How does a small protein grip a surface where greasy and polar side chains lie side by side? Covering a leucine sheds water at little cost, but covering a glutamate or a backbone carbonyl takes away hydrogen bonds that have to be replaced. That was the problem posed by a patch of helices and loops on an acyl carrier protein from the Microgenomates group. None of these binders was made or assayed, so every structure and every effect on binding is a prediction.

The target sequence was: MNTLNQLTPQEQRIIEIISSHFGLDKENVTPASDLVDDLNLQPLELVDLTETLNQKLDINLDTAEASQWKTILDIVHSVMENGDPIKIQANQVNE

The starting binder was a nanobody: EVQLAESGGGLVEPGGSLRLSCAASGRTRVIRNMGWGRQAPGKQRELVATIFSWGTAEYVDSVKGRFTISRDNAKNTVYLQMNSLKPEDTAVYYCNALWFLPTGGLGESWGQGTQVTVSS

Here is the predicted structure of the unmutated complex.
Amino acid sequence: MNTLNQLTPQEQRIIEIISSHFGLDKENVTPASDLVDDLNLQPLELVDLTETLNQKLDINLDTAEASQWKTILDIVHSVMENGDPIKIQANQVNE
Amino acid sequence: EVQLAESGGGLVEPGGSLRLSCAASGRTRVIRNMGWGRQAPGKQRELVATIFSWGTAEYVDSVKGRFTISRDNAKNTVYLQMNSLKPEDTAVYYCNALWFLPTGGLGESWGQGTQVTVSS
Repeated sequence: MNTLNQLTPQEQRIIEIISSHFGLDKENVTPASDLVDDLNLQPLELVDLTETLNQKLDINLDTAEASQWKTILDIVHSVMENGDPIKIQANQVNE
Repeated sequence: EVQLAESGGGLVEPGGSLRLSCAASGRTRVIRNMGWGRQAPGKQRELVATIFSWGTAEYVDSVKGRFTISRDNAKNTVYLQMNSLKPEDTAVYYCNALWFLPTGGLGESWGQGTQVTVSS
């Protein structure tokens, strides 16, 4: 494994939540994935995602942030900016 | 495909300060972290400071308390504030970025380098 390209536990947890929320195969979801072009997600679906992220991660994302997201990494950035990294870690893997 | 442009190097007396800037362009939305490395004459390049897109910063021990890395995500720019400079800080300073490939791996970009010289 190349040490430069490992996903962080936080990235893994966030991608798992997103994949589960939309029923996506998480092996096809990367931080670089475009939400519209690669994953076929619509703006209203991203608003619904904010509620899931807020509940599962005990954070308070503003729905206005969702309108600015274009990639998975944009979501990761929003979550990390609003949350406690320890609580987000992948060792809390379910749901 | 992330391109980096550095500025801010120069000549400074011991104990002085400099502020380096690095602007990123290209696929900046997929940048995971940016940072600074330095290479002194006859030595290998070493990472000095790194900052993740969400704000967490890490430093090597030799610069802790003297150097501060910060970012402006709206401008895709990182800064390195270097205080209490010593002659051993003399080096070419390179901006660095790690960014996600479509496959989920990481690409790496380095800037052209900017010379920092602390008079002995």

Residues are numbered sequentially along each chain, without an antibody numbering scheme. Each candidate was built from the best design so far, the template, and compared with it. The starting nanobody, which served as the first template, could not be placed on the target with confidence.

## Candidate 1: R29E, F100S, L106P

The first candidate combined R29E in CDR1 with F100S and L106P in CDR3, and it ranked lower than the template. It reversed a charge, removed an aromatic ring and constrained the backbone with a proline. Neither design had a reliable pose, so there were no contacts to explain the decline.

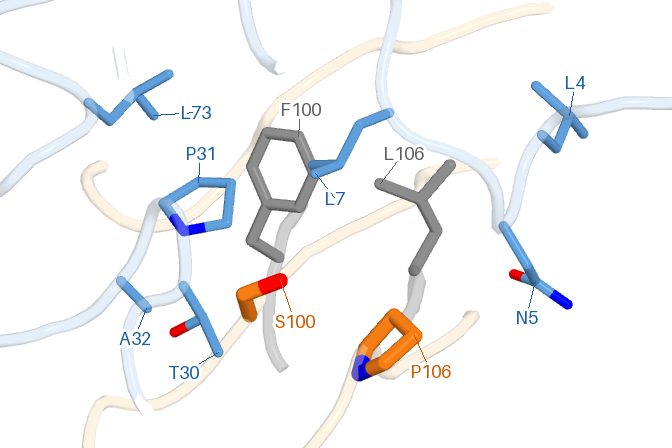
F100S and L106P are shown with target L4, N5, L7, P31 and L73, with old side chains in gray, new ones in orange and target residues in blue. Each close-up shows one of several predicted models, with close polar atoms joined by dashes; the description keeps to bonds found in a majority of the models.

## Candidate 2: F100E

F100E, on its own, also ranked lower. This time the loss belonged to a single position, which suggested that CDR3 was better served there by a hydrophobic ring than by a carboxylate. With the placement still uncertain, the reason stayed open.

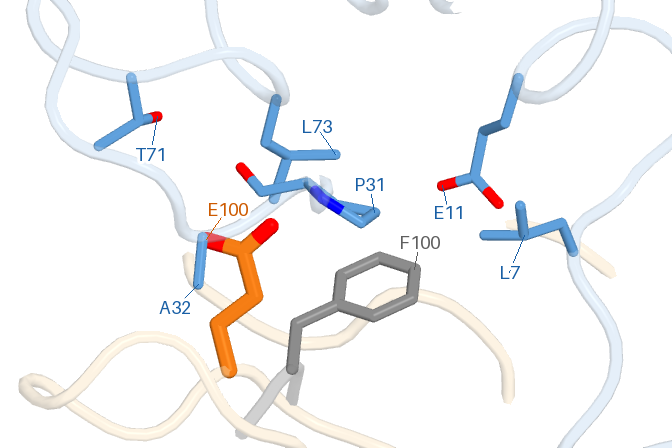
F100E is shown with target L7, E11, P31 and L73.

## Candidate 3: R29V, V30I, F100K

R29V and V30I in CDR1, together with F100K in CDR3, gave a lower rank. A positive charge now stood at binder position 100, but the two accompanying mutations obscured its effect. Again no dependable pose emerged, and the starting design remained the template.

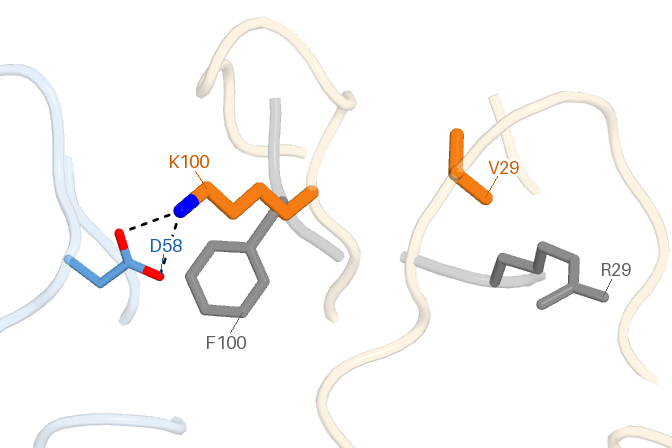
F100K and R29V are shown with target D58, the old binder laid onto the new pose.

## Candidate 4: V30F

With V30F in CDR1, the design ranked higher. The nanobody now settled into a recognizable pose, with its new phenylalanine resting against target A32 and T71, both in loops. A ring reaches farther than a valine and offers a broad nonpolar face, which plausibly suited the methyl groups of alanine and threonine. This candidate became the template.

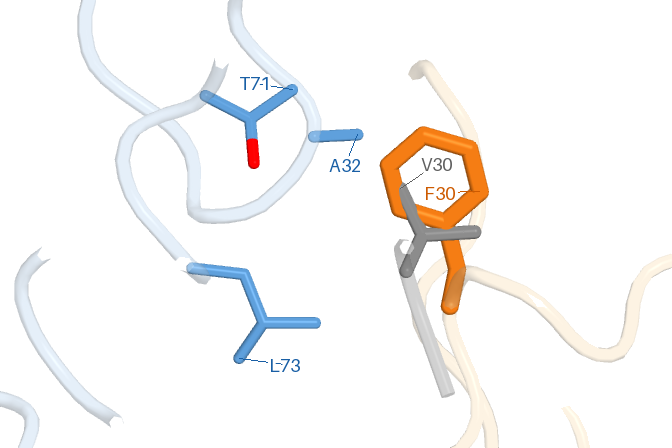
V30F is shown with target A32, T71 and L73.

## Candidate 5: L106M

L106M in CDR3 left the rank about where it was. The leucine had lain against target N5 and Q6, whereas the methionine met only N5. Giving up Q6 had no apparent cost, perhaps because a nonpolar side chain gained little from that polar neighbor. The template kept its leucine.

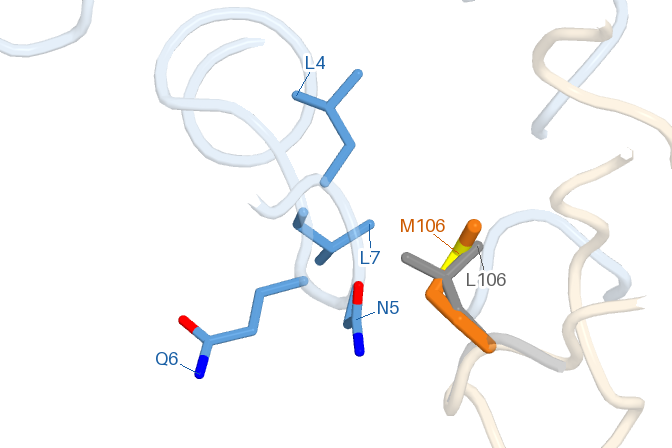
L106M is shown with target L4, N5, Q6 and L7.

## Candidate 6: R32S, W54A, P102Y

R32S in CDR1, W54A in CDR2 and P102Y in CDR3 together ranked far lower. In the template, binder R32 had formed hydrogen bonds to the backbone of target L4 and Q6, and it had lain against target E11 and made a salt bridge with it. Binder W54 had covered target E11, V76, H77 and M80, all in helices, while binder P102 only grazed target T30 and A32.

Serine could not match the arginine's reach or charge, and alanine could not cover the tryptophan's footprint. The pose became uncertain, probably through one or both of those losses, although the new tyrosine could also have contributed.

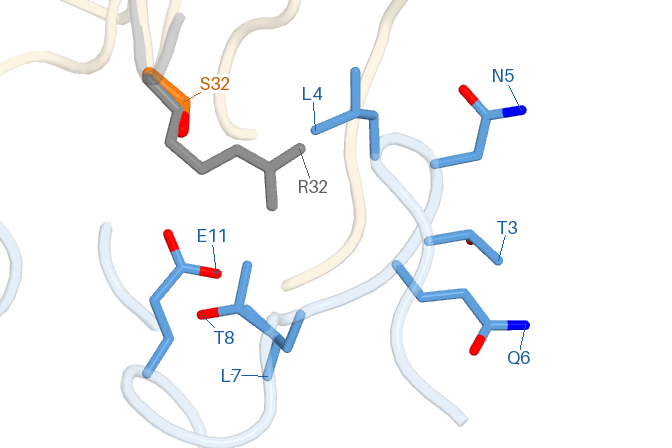
R32S is shown with target L4, Q6 and E11, the variant laid onto the earlier design's pose.

## Candidate 7: F30Y, F52N, L106F

The next candidate carried F30Y, F52N and L106F, one in each CDR, and ranked lower. Binder F30 had sat against target A32 and T71, binder F52 against target L4 and T8, and binder L106 against target N5 and Q6. Afterward the nanobody could no longer be placed reliably. Putting a small amide where a ring had covered a leucine was a plausible cause, but the added hydroxyl at 30 and the extra bulk at 106 could not be cleared.

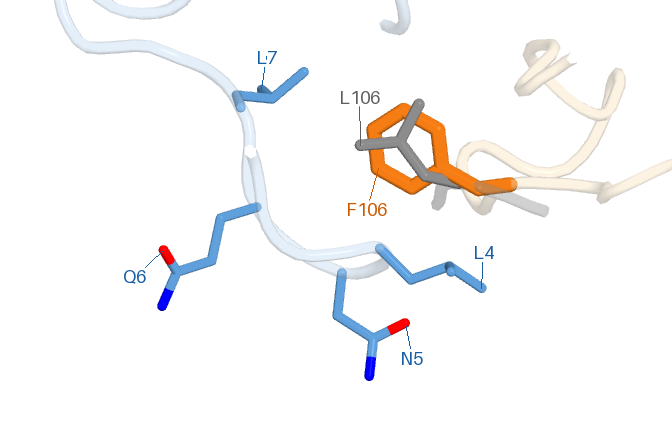
L106F is shown with target L4, N5, Q6 and L7.

## Candidate 8: A57T, F100Y, L106M

A57T in CDR2, with F100Y and L106M in CDR3, ranked far higher. Binder F100 had nestled against target L7, P31 and L73. The tyrosine kept that nonpolar setting, and also reached target E11 and formed a hydrogen bond with it. Such a site seemed well matched to tyrosine, whose ring can cover hydrocarbon while its hydroxyl satisfies a nearby carboxylate.

Binder position 57 had no persistent contact before or after, and M106 again met target N5 without Q6. Elsewhere, binder F30 reached target L73, binder L98 reached target N5, and the backbone of binder P102 formed a hydrogen bond to target T30. Binder R32 no longer lay against E11 but kept its salt bridge. This comparison alone could not divide the credit, and all three mutations passed into the new template.

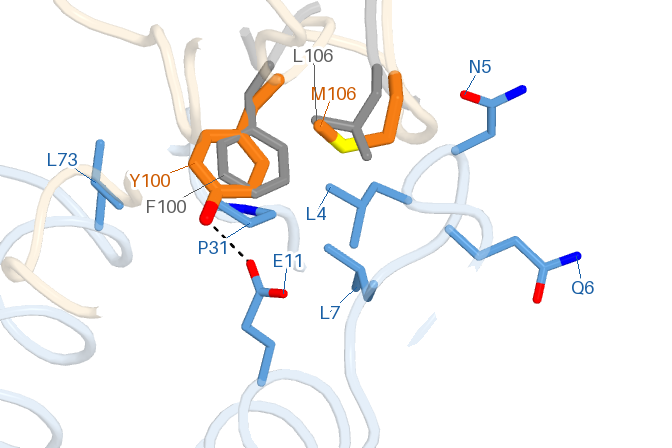
F100Y and L106M are shown with target N5, Q6, L7, E11, P31 and L73.

## Candidate 9: L98Q, Y100W, T103E

Three CDR3 mutations, L98Q, Y100W and T103E, sent the rank far lower. Binder L98 had leaned on target L4 and N5, Y100 had joined target E11 to the nonpolar patch, and T103 had only brushed target T30. No trustworthy pose survived. Glutamine was a polar replacement for a leucine contact, and tryptophan, although aromatic, is bulkier than tyrosine and holds its hydrogen bond donor in a different place. Either could have hurt, as could the added charge.

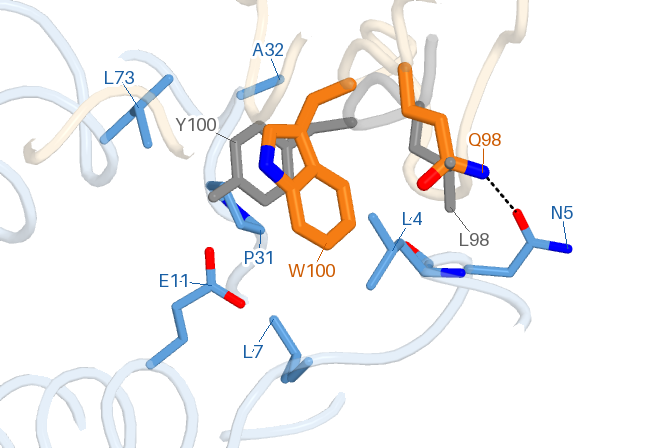
Y100W and L98Q are shown with target L4, N5, L7, E11, P31 and L73.

## Candidate 10: F30L, R32Y, E108S

F30L and R32Y in CDR1, joined by E108S in CDR3, ranked far lower. Binder E108 had scarcely met target N5, so suspicion fell mainly on CDR1. Leucine offered less surface than the ring that had spanned target A32, T71 and L73, and tyrosine could not reproduce the arginine's salt bridge to target E11. The placement became unreliable, leaving the individual effects unresolved.

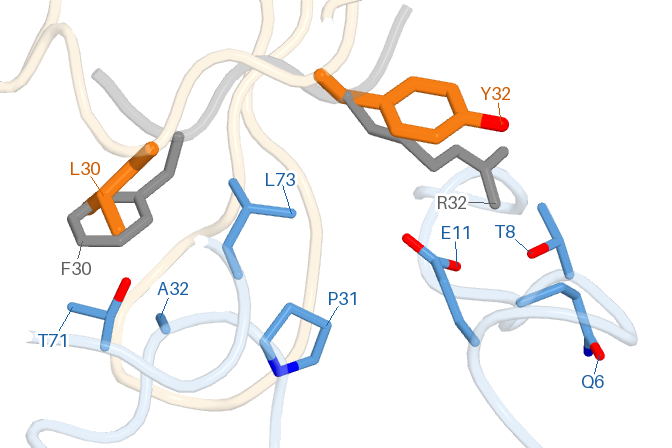
R32Y and F30L are shown with target Q6, E11, A32, T71 and L73.

## Candidate 11: Y100F

Y100F, which removed just a hydroxyl from the template, ranked far lower. The ring still sat against target L7, P31 and L73, but its contact and hydrogen bond with target E11 were gone. Binder F30 also lost target L73, binder W54 lost target V76, and binder L98 lost target N5.

This single reversal isolated the tyrosine's contribution, since T57 and M106 were still present and could not sustain the rank. The hydroxyl appeared to do more than make a local bond, perhaps holding the nanobody in a position that let all three CDRs fit more closely.

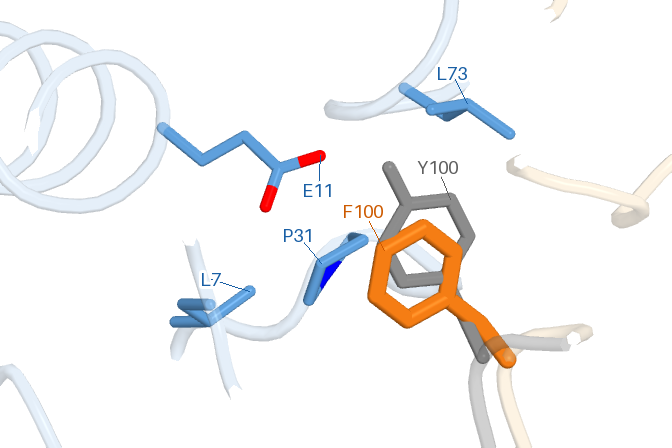
Y100F is shown with target L7, E11, P31 and L73.

## Candidate 12: T50D, L98R, Y100N

For T50D in CDR2, with L98R and Y100N in CDR3, the rank was far lower. Binder T50 and L98 had both touched target L4, and the mutations put charges where they had covered its hydrocarbon. Asparagine could still donate a hydrogen bond, but it lacked the tyrosine's length and ring. Any of these changes might have explained why the pose could no longer be defined.

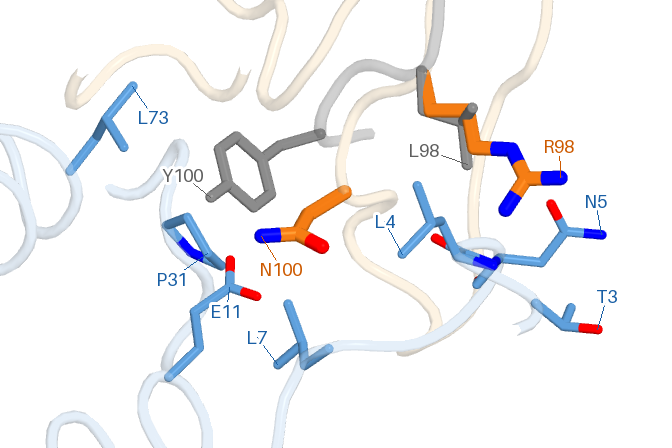
Y100N and L98R are shown with target L4, N5, L7, E11, P31 and L73, the variant laid onto the earlier design's pose.

## Candidate 13: F30L, F52R, Y59A

F30L in CDR1, with F52R and Y59A in CDR2, ranked far lower as well. The phenylalanines had covered separate patches, binder F30 at target A32, T71 and L73, and binder F52 at target L4. Binder Y59 had only skimmed target M1. The pose was again uncertain, consistent with the loss of nonpolar cover and the cost of bringing a charge up to a leucine, though no single mutation could be blamed.

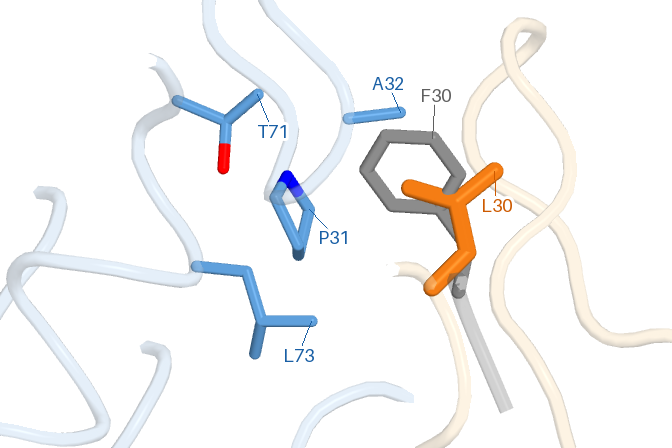
F30L is shown with target P31, A32, T71 and L73.

## Candidate 14: R32F, E58Q, G104T

The candidate with R32F in CDR1, E58Q in CDR2 and G104T in CDR3 ranked far lower. Binder E58 and G104 had been marginal, just reaching target M1 and T30 respectively. Binder R32 was the likelier loss, because phenylalanine has neither donors for the backbone of target L4 and Q6 nor a charge for target E11. Replacing glycine might also have strained CDR3, and no convincing pose remained to settle the matter.

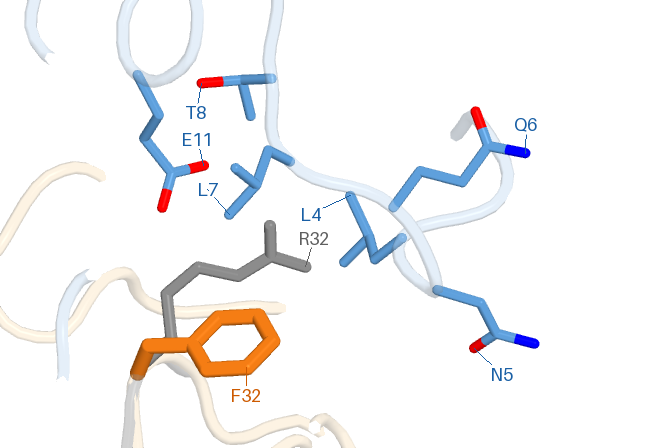
R32F is shown with target L4, Q6 and E11, the variant laid onto the earlier design's pose.

## Candidate 15: E58M

E58M in CDR2 ranked about level with the template. Where the glutamate had hardly reached target M1, the methionine settled against it, and binder F52 regained target T8. The added contact brought no evident benefit, possibly because the end of a chain tends to be mobile and makes a poor foothold. The mutation was not carried forward.

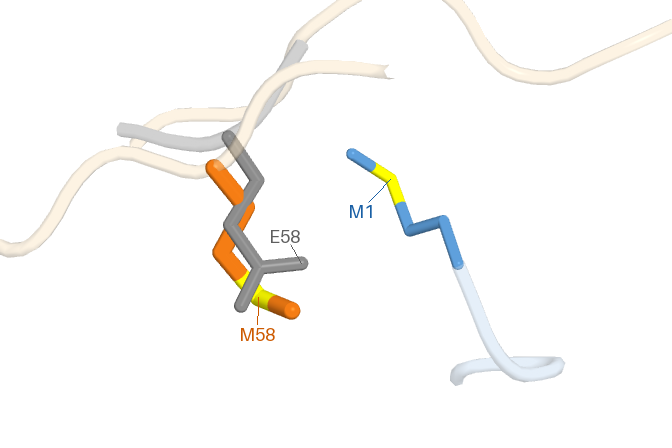
E58M is shown with target M1.

## Candidate 16: R32Q, N33K, G104H

R32Q and N33K in CDR1, with G104H in CDR3, ranked far lower. The glutamine only brushed target T8 and E11, without the arginine's backbone hydrogen bonds or salt bridge. The lysine lost the faint contact that binder N33 had made with target L4, while the histidine, like the glycine, just grazed target T30.

The pose shifted, separating binder L98 from target L4 and binder M106 from target N5, and breaking the hydrogen bond between the binder's P102 backbone and target T30. A shorter, neutral donor seemed unable to stand in for arginine, although the other mutations may have shared in the damage.

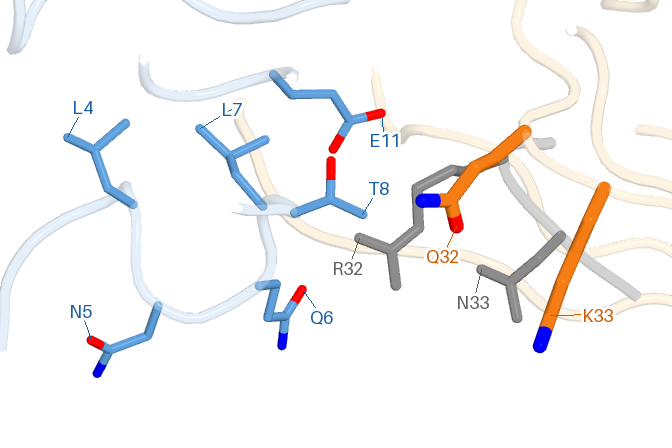
R32Q and N33K are shown with target L4, Q6, T8 and E11.

## The design and its site

The best design was candidate 8, which carried V30F, A57T, F100Y and L106M. It ranked far higher than the starting nanobody, and its predicted interface was of moderate confidence.

Its sequence was: EVQLAESGGGLVEPGGSLRLSCAASGRTRFIRNMGWGRQAPGKQRELVATIFSWGTTEYVDSVKGRFTISRDNAKNTVYLQMNSLKPEDTAVYYCNALWYLPTGGMGESWGQGTQVTVSS

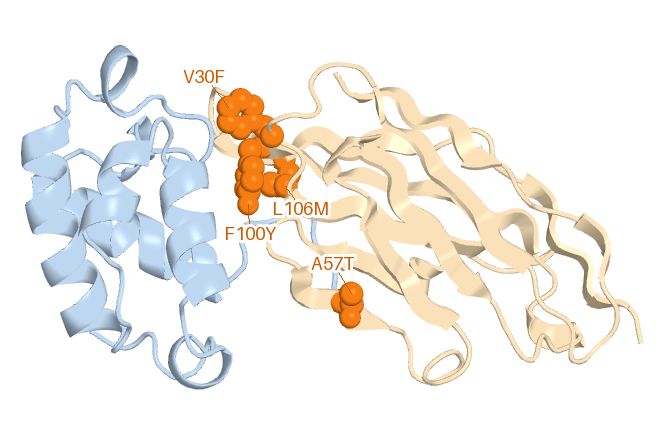
The whole final complex is shown with the target in pale blue, the binder in pale orange and the side chains that differ from the start as orange spheres.

The predictions favored a binder that covered the target's nonpolar patches while supplying partners for target E11. The firmest evidence came from single mutations. Binder position 30 did better with phenylalanine than valine, against target A32, T71 and L73. Position 100 did best with tyrosine, its ring on target L7, P31 and L73 and its hydroxyl on E11.

The remaining preferences were inferred from contacts and combined mutations. Binder position 32 appeared to need arginine, which tied target E11 to the backbone of L4 and Q6. Binder W54 supplied a large ring across the helical surface, and beside it binder S53 formed a hydrogen bond to target H77. Binder T50, F52 and L98 gave target L4 an uncharged, largely nonpolar cover. At the margins, binder framework residue L47 met target M1, and the binder's P102 backbone bonded to target T30. Methionine at binder position 58 or 106 made little difference, and T57 had no demonstrated role.

The predictions argued most clearly against removing the hydroxyl of binder Y100. More tentatively, they argued against replacing binder R32, shrinking the rings at binder positions 30, 52 and 54, or setting charged or strongly polar side chains against target L4.